# Side-chain replacements in a nanobody designed against a PKD domain-containing protein

The target was a PKD domain-containing protein from Propionibacteriales, possibly represented here by a single domain. Its site combined hydrophobic strand residues with nearby loops and a helix close to the N-terminus.

Target sequence: MAEYKDVLFPGLGVKVQPKARTLVNLDTIVYTDQSKVSVNTVSLLGFAVVVEATPMSYIWNFGDGKSVTTTSPGKAYPAKEITHKYLKRGDVSVTLTTNYAARYSVAGTGWQYVEGTVAIAGPATGLLVREAVPVLVDPQR

Starting nanobody (VHH): QLQLVESGGGLVQAGGSMRLSCAASRNILFYRMGWHRQAPGKQRELVAKIFGTSTDYADSVKGRFTISRDNTKNTVYLQMNSLKVEDTAVYYCAAQDTFTGREYWGQGTQVTVSS

A model of the two together, with the target as the first chain:
């Protein structure tokens, strides 16, 4: 049954801007373009079961011990809808946990609603945080 | 909200048989269902569990107890055979939502095995 969870409730990836590398104190944009209502049909003990998973909220883990919860999947530049500033250089992993509302229908007998939400962590996106380095040697080159 | 109601408990002589029932208030297809028991002065212990076609039993009841389910009736059963005095306990039906991990418990039914 745990196997069905991965099929029924997609783990969403995070897109970051700038891609792959950012700077200390720079607004790093996060978003996901994978968010959608998922509807899947599975066979369980001979019953056809339709499962609907609806994203309700998003927990953005920035890999530096900080997180934020939103009801929006974010948006790519230029919107700057969801941003984060890193304060220390280094490698971080950005992950998104999506909270799904769930309902299912067994053999077409009406909807049953899962109480609460189903929390699903998505794959990590790597990000290298660097410090800006002044150009000190030869500005004429 | 899932509600669970046990029935079928009572007094039985050692060596006898008894069947417990657990009626659920909704479809149990996505629930891990189980029976637990608590004897006087002891901690509650798992007796049997079922999910889909997979079953598991405590060592003390293997070969004597059988858990089963009827998904069309939203009911789980515990068939108890070759009962022993040490099987005396309050038996509880339990369910765990496979999506959220939330647990639901019945109020329990007394099983008393006399020698």
């Amino acid at each position: 049954m745990a196997e069905y969870k991965d099929v029924l409730f997609p783990g969403l990836g995070v897109k970051v801007q700038p891609k792959a590398r950012t700077l200390v104190n720079l607004d790093t944009i996060v978003y996901t373009d994978q968010s959608k209502v998922s509807v899947n049909t599975v066979s369980l003990l001979g019953f056809a079961v339709v499962v609907e998973a609806t994203p309700m909220s998003y927990i953005w883990n920035f890999g530096d011990g900080k997180s934020v919860t939103t009801t929006s999947p974010g948006k790519a530049y230029p919107a700057k809808e969801i941003t984060h500033k890193y304060l220390k250089r280094g490698d971080v992993s950005v992950t998104l946990t999506t909270n799904y509302a769930a309902r299912y229908s067994v053999a077409g007998t009406g909807w049953q609603y899962v109480e609460g939400t189903v929390a699903i962590a998505g794959p990590a996106t790597g990000l290298l945080v660097r410090e800006a380095v002044p150009v000190l040697v030869d500005p004429q080159r | 909200q899932l509600q669970l109601v046990e029935s079928g408990g009572g007094l039985v002589q050692a060596g006898g048989s008894m069947r417990l029932s657990c009626a659920a208030s909704r479809n149990i297809l996505f629930y891990r269902m189980g029976w637990h028991r608590q004897a006087p002065g002891k901690q509650r212990e798992l007796v049997a569990k079922i999910f889909g076609t997979s079953t598991d039993y405590a060592d003390s009841v293997k070969g004597r107890f059988t858990i089963s389910r009827d998904n069309t009736k939203n009911t789980v059963y515990l068939q108890m055979n070759s009962l022993k005095v040490e099987d005396t306990a309050v038996y509880y039906c339990a369910a765990q939502d496979t999506f959220t991990g939330r647990e639901y418990w019945g109020q329990g039914t007394q099983v008393t095995v006399s020698s």

Residues are numbered sequentially along each chain, not by an antibody scheme. All structures and binding effects described here were computed, and none was measured experimentally.

Initially, binder Leu29 and Phe30 in CDR1 covered a patch including target Leu44, Phe47, Val49 and Tyr104. Binder Phe51 in CDR2 met target Met1, while CDR3 reached target Lys5, Phe9 and Glu115. Each candidate was made from, and compared with, the best design so far, termed the incumbent.

## 1. T98V

Binder Thr98 in CDR3, which grazed target Lys5, was replaced by valine. The candidate ranked better and became the incumbent. Val98 made no persistent target contact, but neighbouring Phe99 gained packing against target Leu8. Exchanging a hydroxyl for a methyl may have helped indirectly by adjusting the loop.

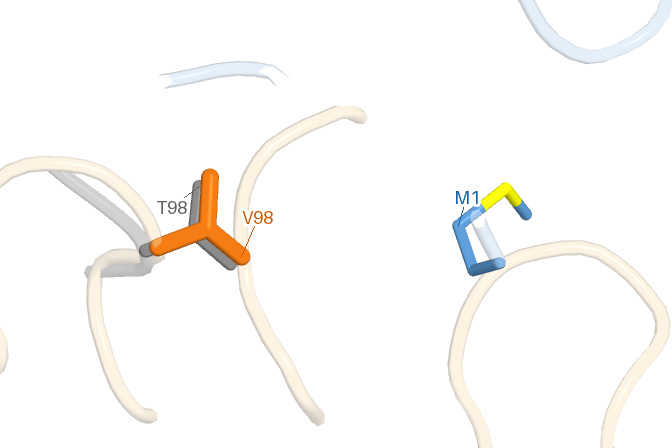
T98V near target Met1, with the old side chain gray, the new one orange and the target blue. Here and below, any dashes link polar atoms that lie close in one sampled model; some don't hold up in repeat predictions, and the text doesn't count them.

## 2. R102N

This replacement shortened and neutralized binder Arg102, a CDR3 residue in marginal contact with target Glu115. Binding was predicted to weaken, and arginine stayed. Asn102 hydrogen-bonded to the glutamate's backbone, which perhaps did not compensate for losing a positive charge near the carboxylate.

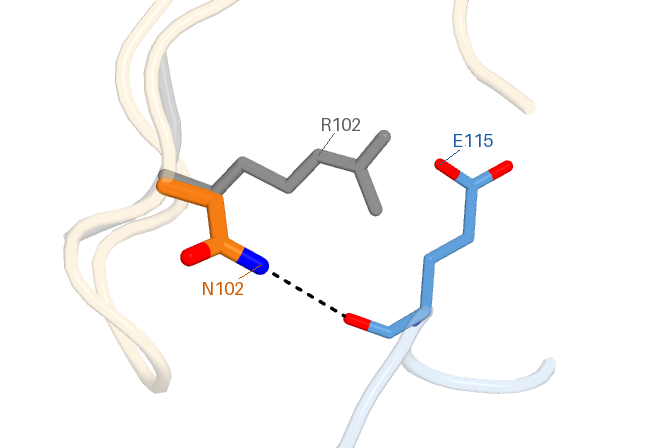
R102N beside target Glu115.

## 3. F51L and F99L

Two binder phenylalanines became leucine. Phe51 had rested on target Met1, while Phe99 had contacted target Leu8, Phe9, Tyr104, Val114 and Val118 and made a backbone hydrogen bond to Lys5. The candidate was predicted to bind more tightly, and both replacements were carried forward.

Leu51 still met target Met1, and Leu99 kept the hydrogen bond and the contacts with target Phe9 and Val118. Binder Phe30 gained packing against target Leu8 and Val51. Smaller side chains may have let that ring settle more closely, although neither replacement was tested alone.

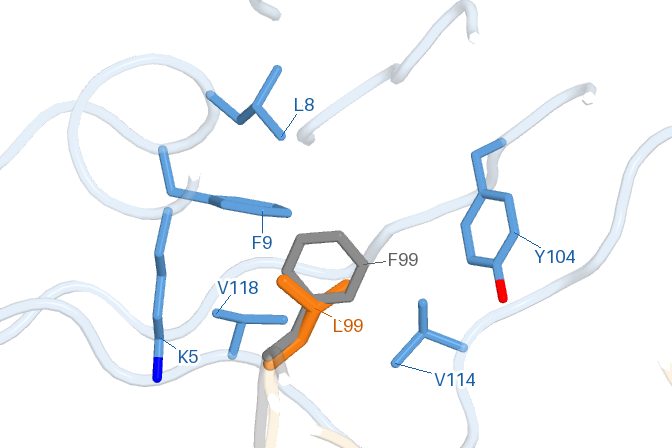
F99L among target Lys5, Leu8, Phe9, Tyr104, Val114 and Val118.

## 4. Q96K

Lysine replaced binder Gln96, a CDR3 residue with no stable target contact. The candidate ranked far worse and was discarded. Lys96 formed a salt bridge with target Glu3, but the nanobody shifted, and binder Arg26 and Asn27 lost their hold on target Gln112. The new ion pair apparently came at the expense of the CDR1 arrangement.

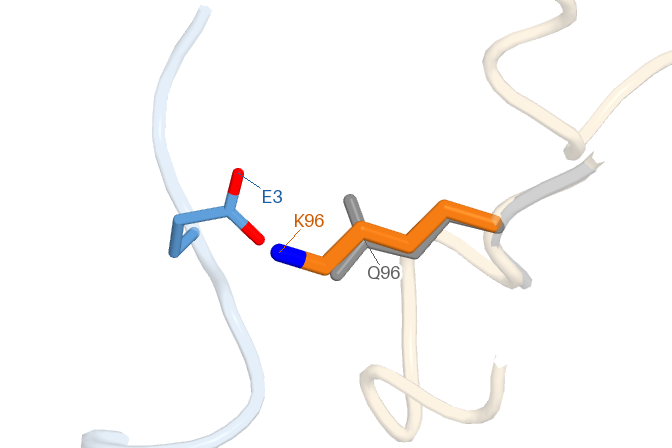
Q96K and target Glu3, with the old binder laid onto the new pose.

## 5. L51I

Binder Leu51, lying against target Met1, was exchanged for isoleucine. This was predicted to be very harmful, so leucine remained. No reliable binding pose emerged, leaving no contacts to explain the result. Branching next to the backbone may be poorly tolerated here.

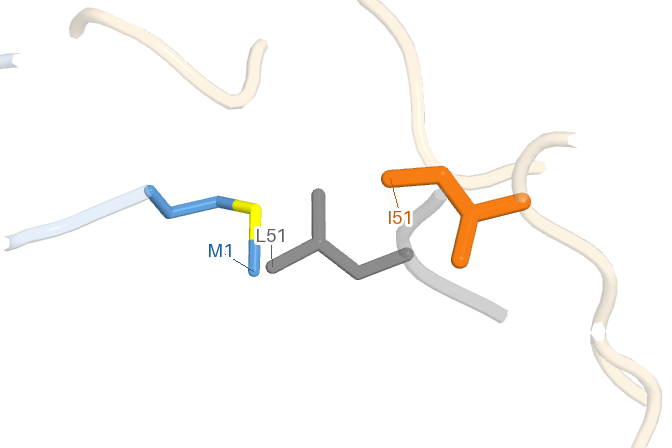
L51I beside target Met1.

## 6. G52W and L99E

Tryptophan replaced binder Gly52 in CDR2, which skimmed target Met1 and Leu45, and glutamate replaced binder Leu99, which engaged target Lys5, Phe9 and Val118. The pair ranked worse and was dropped.

The nanobody adopted a different pose, with Trp52 against target Gln17, Pro18, Leu26 and Tyr77, and Glu99 hardly in contact. Added bulk, a charge facing hydrophobic residues, or both could have disfavoured the original site.

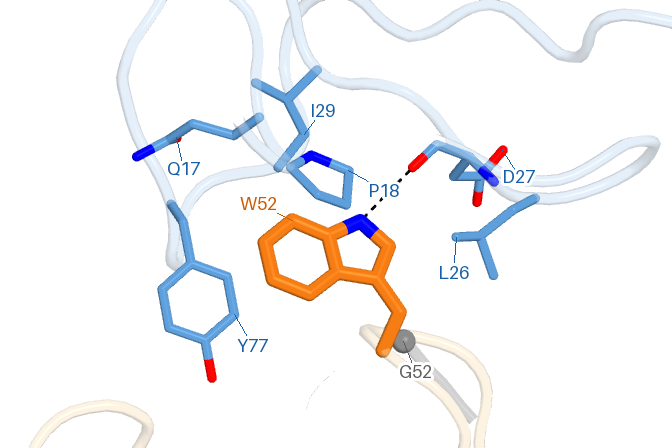
G52W with target Gln17, Pro18, Leu26, Asp27 and Tyr77, the old binder laid onto the new pose.

## 7. G52M and L99W

Binder Gly52, near target Leu45, became methionine, and binder Leu99, against target Phe9 and Val118, became tryptophan. Predicted binding was weaker, and the incumbent stood.

Met52 packed against target Leu45, and Trp99 added packing with target Lys5 and Leu8. However, binder Phe30 lost target Leu8 and Val51, the contacts it had gained in candidate 3. A large ring at position 99 may compete with Phe30 for space, though the methionine's effect could not be separated.

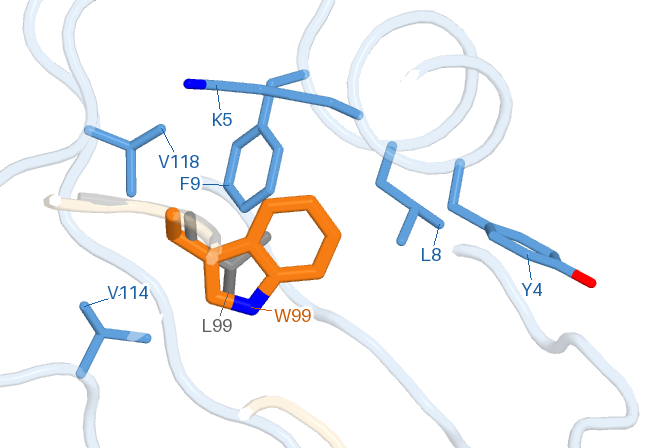
L99W among target Tyr4, Lys5, Leu8, Phe9, Val114 and Val118.

## 8. F30Y

A hydroxyl was added to binder Phe30, whose ring sat among target Leu8, Leu44, Val49, Val51 and Tyr104. The candidate ranked far below the incumbent and was rejected. It could not be placed on the target with confidence. Plausibly, this largely nonpolar pocket lacked room or a suitably placed partner for the hydroxyl.

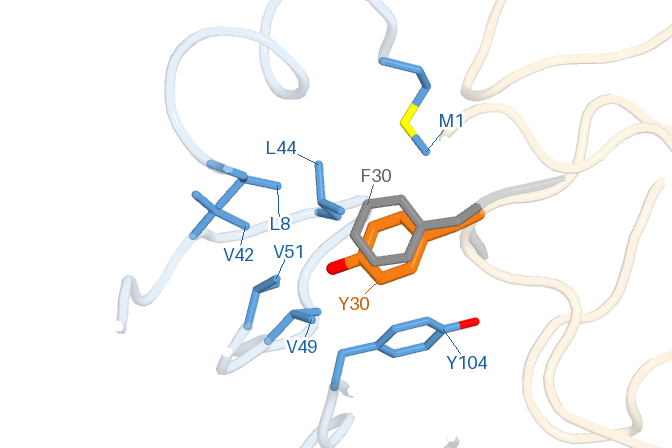
F30Y laid onto the earlier pose, among target Leu8, Leu44, Val49, Val51 and Tyr104.

## 9. L29M

Methionine replaced binder Leu29, which contacted target Leu45, Phe47 and Val106. Much weaker binding was predicted, and the replacement was not kept. In a shifted pose, Met29 retained only target Phe47, binder Phe30 moved onto leucine's former partners, and binder Arg26 and Asn27 lost their contacts with target Gln112. A flexible, unbranched chain may have anchored CDR1 less well.

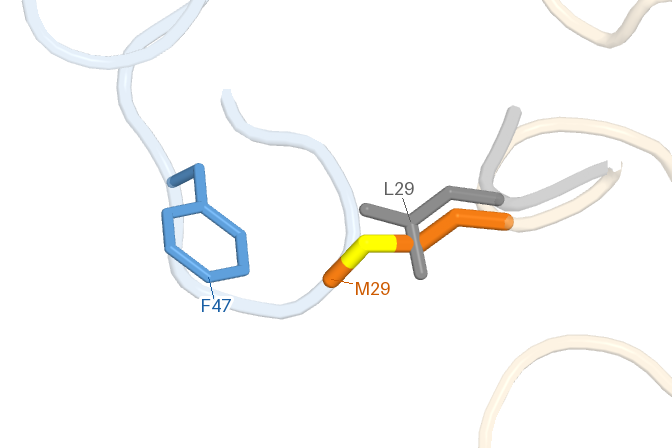
L29M and target Phe47, with the old binder laid onto the new pose.

## 10. F30I

Binder Phe30, in its pocket between the target's helix and strands, became isoleucine. The ranking fell sharply, so phenylalanine was retained. Ile30 reached target Leu44 and Tyr104 but not Leu8, Val49 or Val51. The pose shifted, and binder Val98 and Leu99 moved toward the pocket, suggesting that isoleucine was too small to fill it.

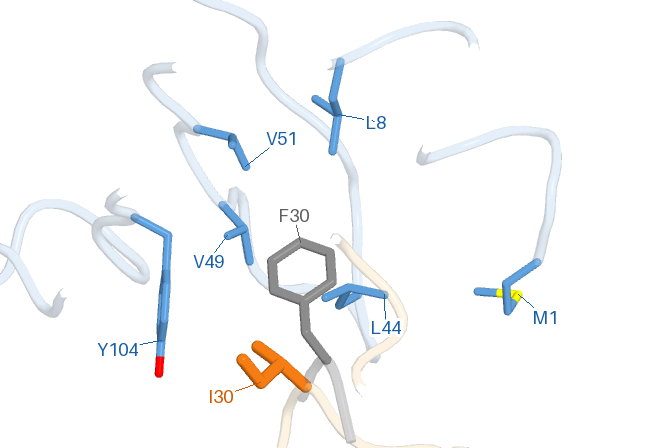
F30I among target Leu8, Leu44, Val49, Val51 and Tyr104.

## 11. L51R and T100S

Arginine replaced binder Leu51, against target Met1, and serine replaced binder Thr100, which brushed target Val114, Glu115, Thr117 and Val118. Together they were predicted to be strongly harmful, and neither was adopted.

Ser100 kept the same light contacts, whereas Arg51 only grazed the target's N-terminus. Binder Phe30 lost target Leu8, and binder Leu99 lost target Val118. Reduced hydrophobic packing was a likely cause, but it could not be assigned to one replacement.

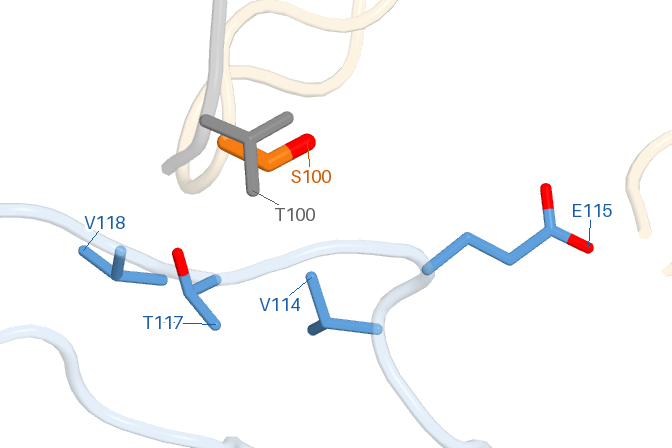
T100S beside target Val114, Glu115, Thr117 and Val118.

## 12. F30Y and T53P

Tyrosine at the pocket-filling binder Phe30 was combined with proline at binder Thr53, a CDR2 residue lightly touching target Leu45. This candidate ranked far worse and was set aside. Its pose was too uncertain to interpret. F30Y alone had behaved similarly, so the proline evidently offered no rescue, and its own effect remained unknown.

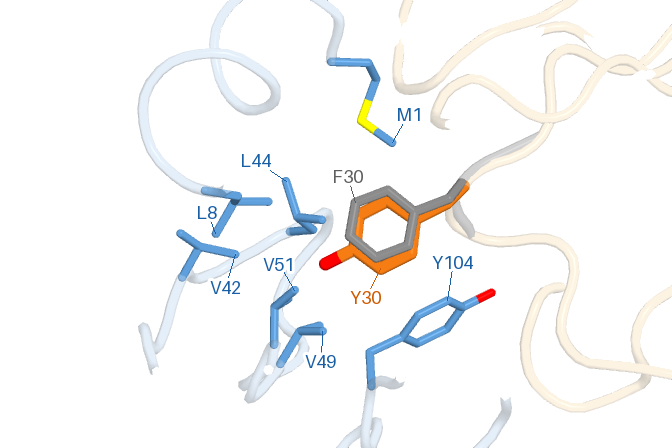
F30Y from the double replacement, laid onto the earlier pose among target Leu8, Leu44, Val49, Val51 and Tyr104.

## 13. Y31I

Isoleucine replaced binder Tyr31, a CDR1 residue in faint contact with target Tyr104 and Gln112. The candidate was predicted to bind much more weakly and went no further. Ile31 had no lasting target contact, and packing was lost between binder Asn71 and target Phe47 and between binder Leu99 and target Val118. The tyrosine may have supported the shape of the binding loops.

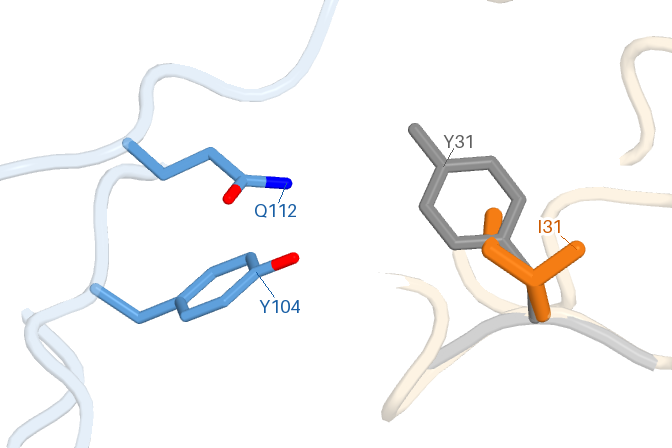
Y31I near target Tyr104 and Gln112.

## 14. L29I

Binder Leu29, against target Leu45, Phe47 and Val106, was changed to isoleucine. Tighter binding was predicted, making this the new incumbent. Ile29 kept target Phe47 and Val106 and exchanged Leu45 for Leu44. Taken with the methionine result, this suggested that the patch suits a compact, branched side chain, with isoleucine's shape fitting best.

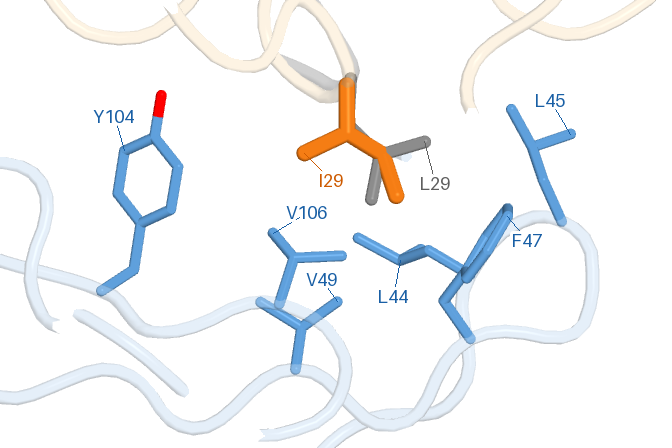
L29I among target Leu44, Leu45, Phe47 and Val106.

## 15. V98W

Tryptophan replaced binder Val98, which only just reached target Lys5. The candidate ranked worse, leaving valine in place. Trp98 packed against target Met1, Ala2 and Lys5, and binder Arg26 gained a hydrogen bond to the backbone of target Tyr113. These added contacts did not explain the decline.

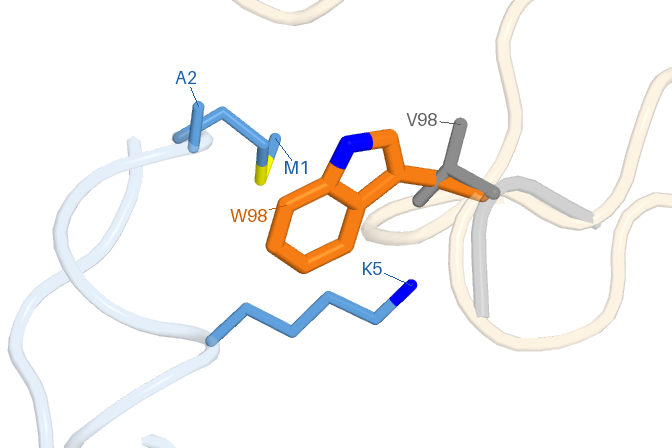
V98W beside target Met1, Ala2 and Lys5.

## 16. D97P

Binder Asp97 in CDR3, in glancing contact with target Val114, became proline. The replacement was predicted to be severely harmful and was discarded. No dependable pose was obtained. Proline restricts the backbone and removes an amide hydrogen, which might have distorted CDR3.

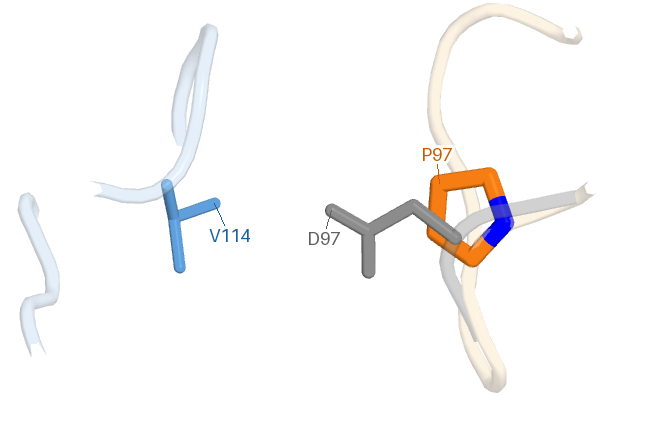
D97P laid onto the earlier pose, near target Val114.

## Final design and predicted preferences

The best design was candidate 14, carrying L29I, F51L, T98V and F99L. It ranked far better than the start, and its interface was predicted with moderate confidence.

Final sequence: QLQLVESGGGLVQAGGSMRLSCAASRNIIFYRMGWHRQAPGKQRELVAKILGTSTDYADSVKGRFTISRDNTKNTVYLQMNSLKVEDTAVYYCAAQDVLTGREYWGQGTQVTVSS

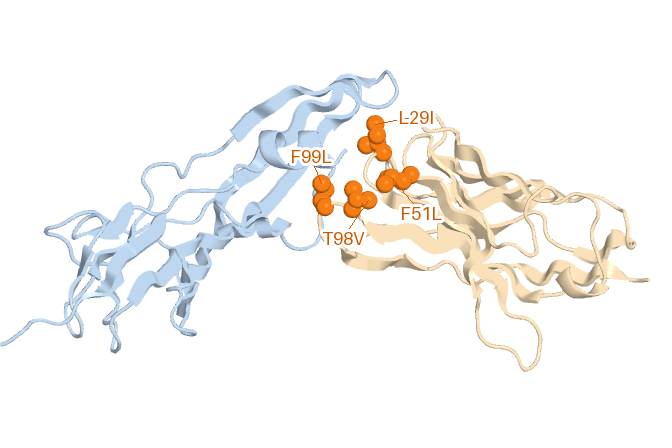
The final complex, with the target pale blue, the binder pale orange and side chains that differ from the start as orange spheres.

The predictions favoured a closely fitted hydrophobic core. At binder position 30, this meant phenylalanine in the pocket of target Leu8, Leu44, Val49, Val51 and Tyr104. At position 29, it meant a branched aliphatic residue, preferably isoleucine, against target Leu44, Phe47 and Val106. Leucines at binder positions 51 and 99, favoured as a pair, covered target Met1 and Phe9. Around this core, the backbones of binder Asn27 and Leu99 hydrogen-bonded to target Gln112 and Lys5, while binder Gln1, Arg102 and Tyr104 engaged target Glu115.

The predictions also favoured valine at binder position 98 and keeping Tyr31, Gln96 and Asp97, despite their sparse contacts. They argued against tyrosine or isoleucine at 30, methionine at 29, isoleucine at 51, proline at 97, tryptophan at 98 and asparagine at 102. Added bulk or charge at 51, 52 and 99 was also disfavoured, though tested only in pairs. New contacts, even a salt bridge, brought no predicted benefit when they came with a disturbed fit of CDR1.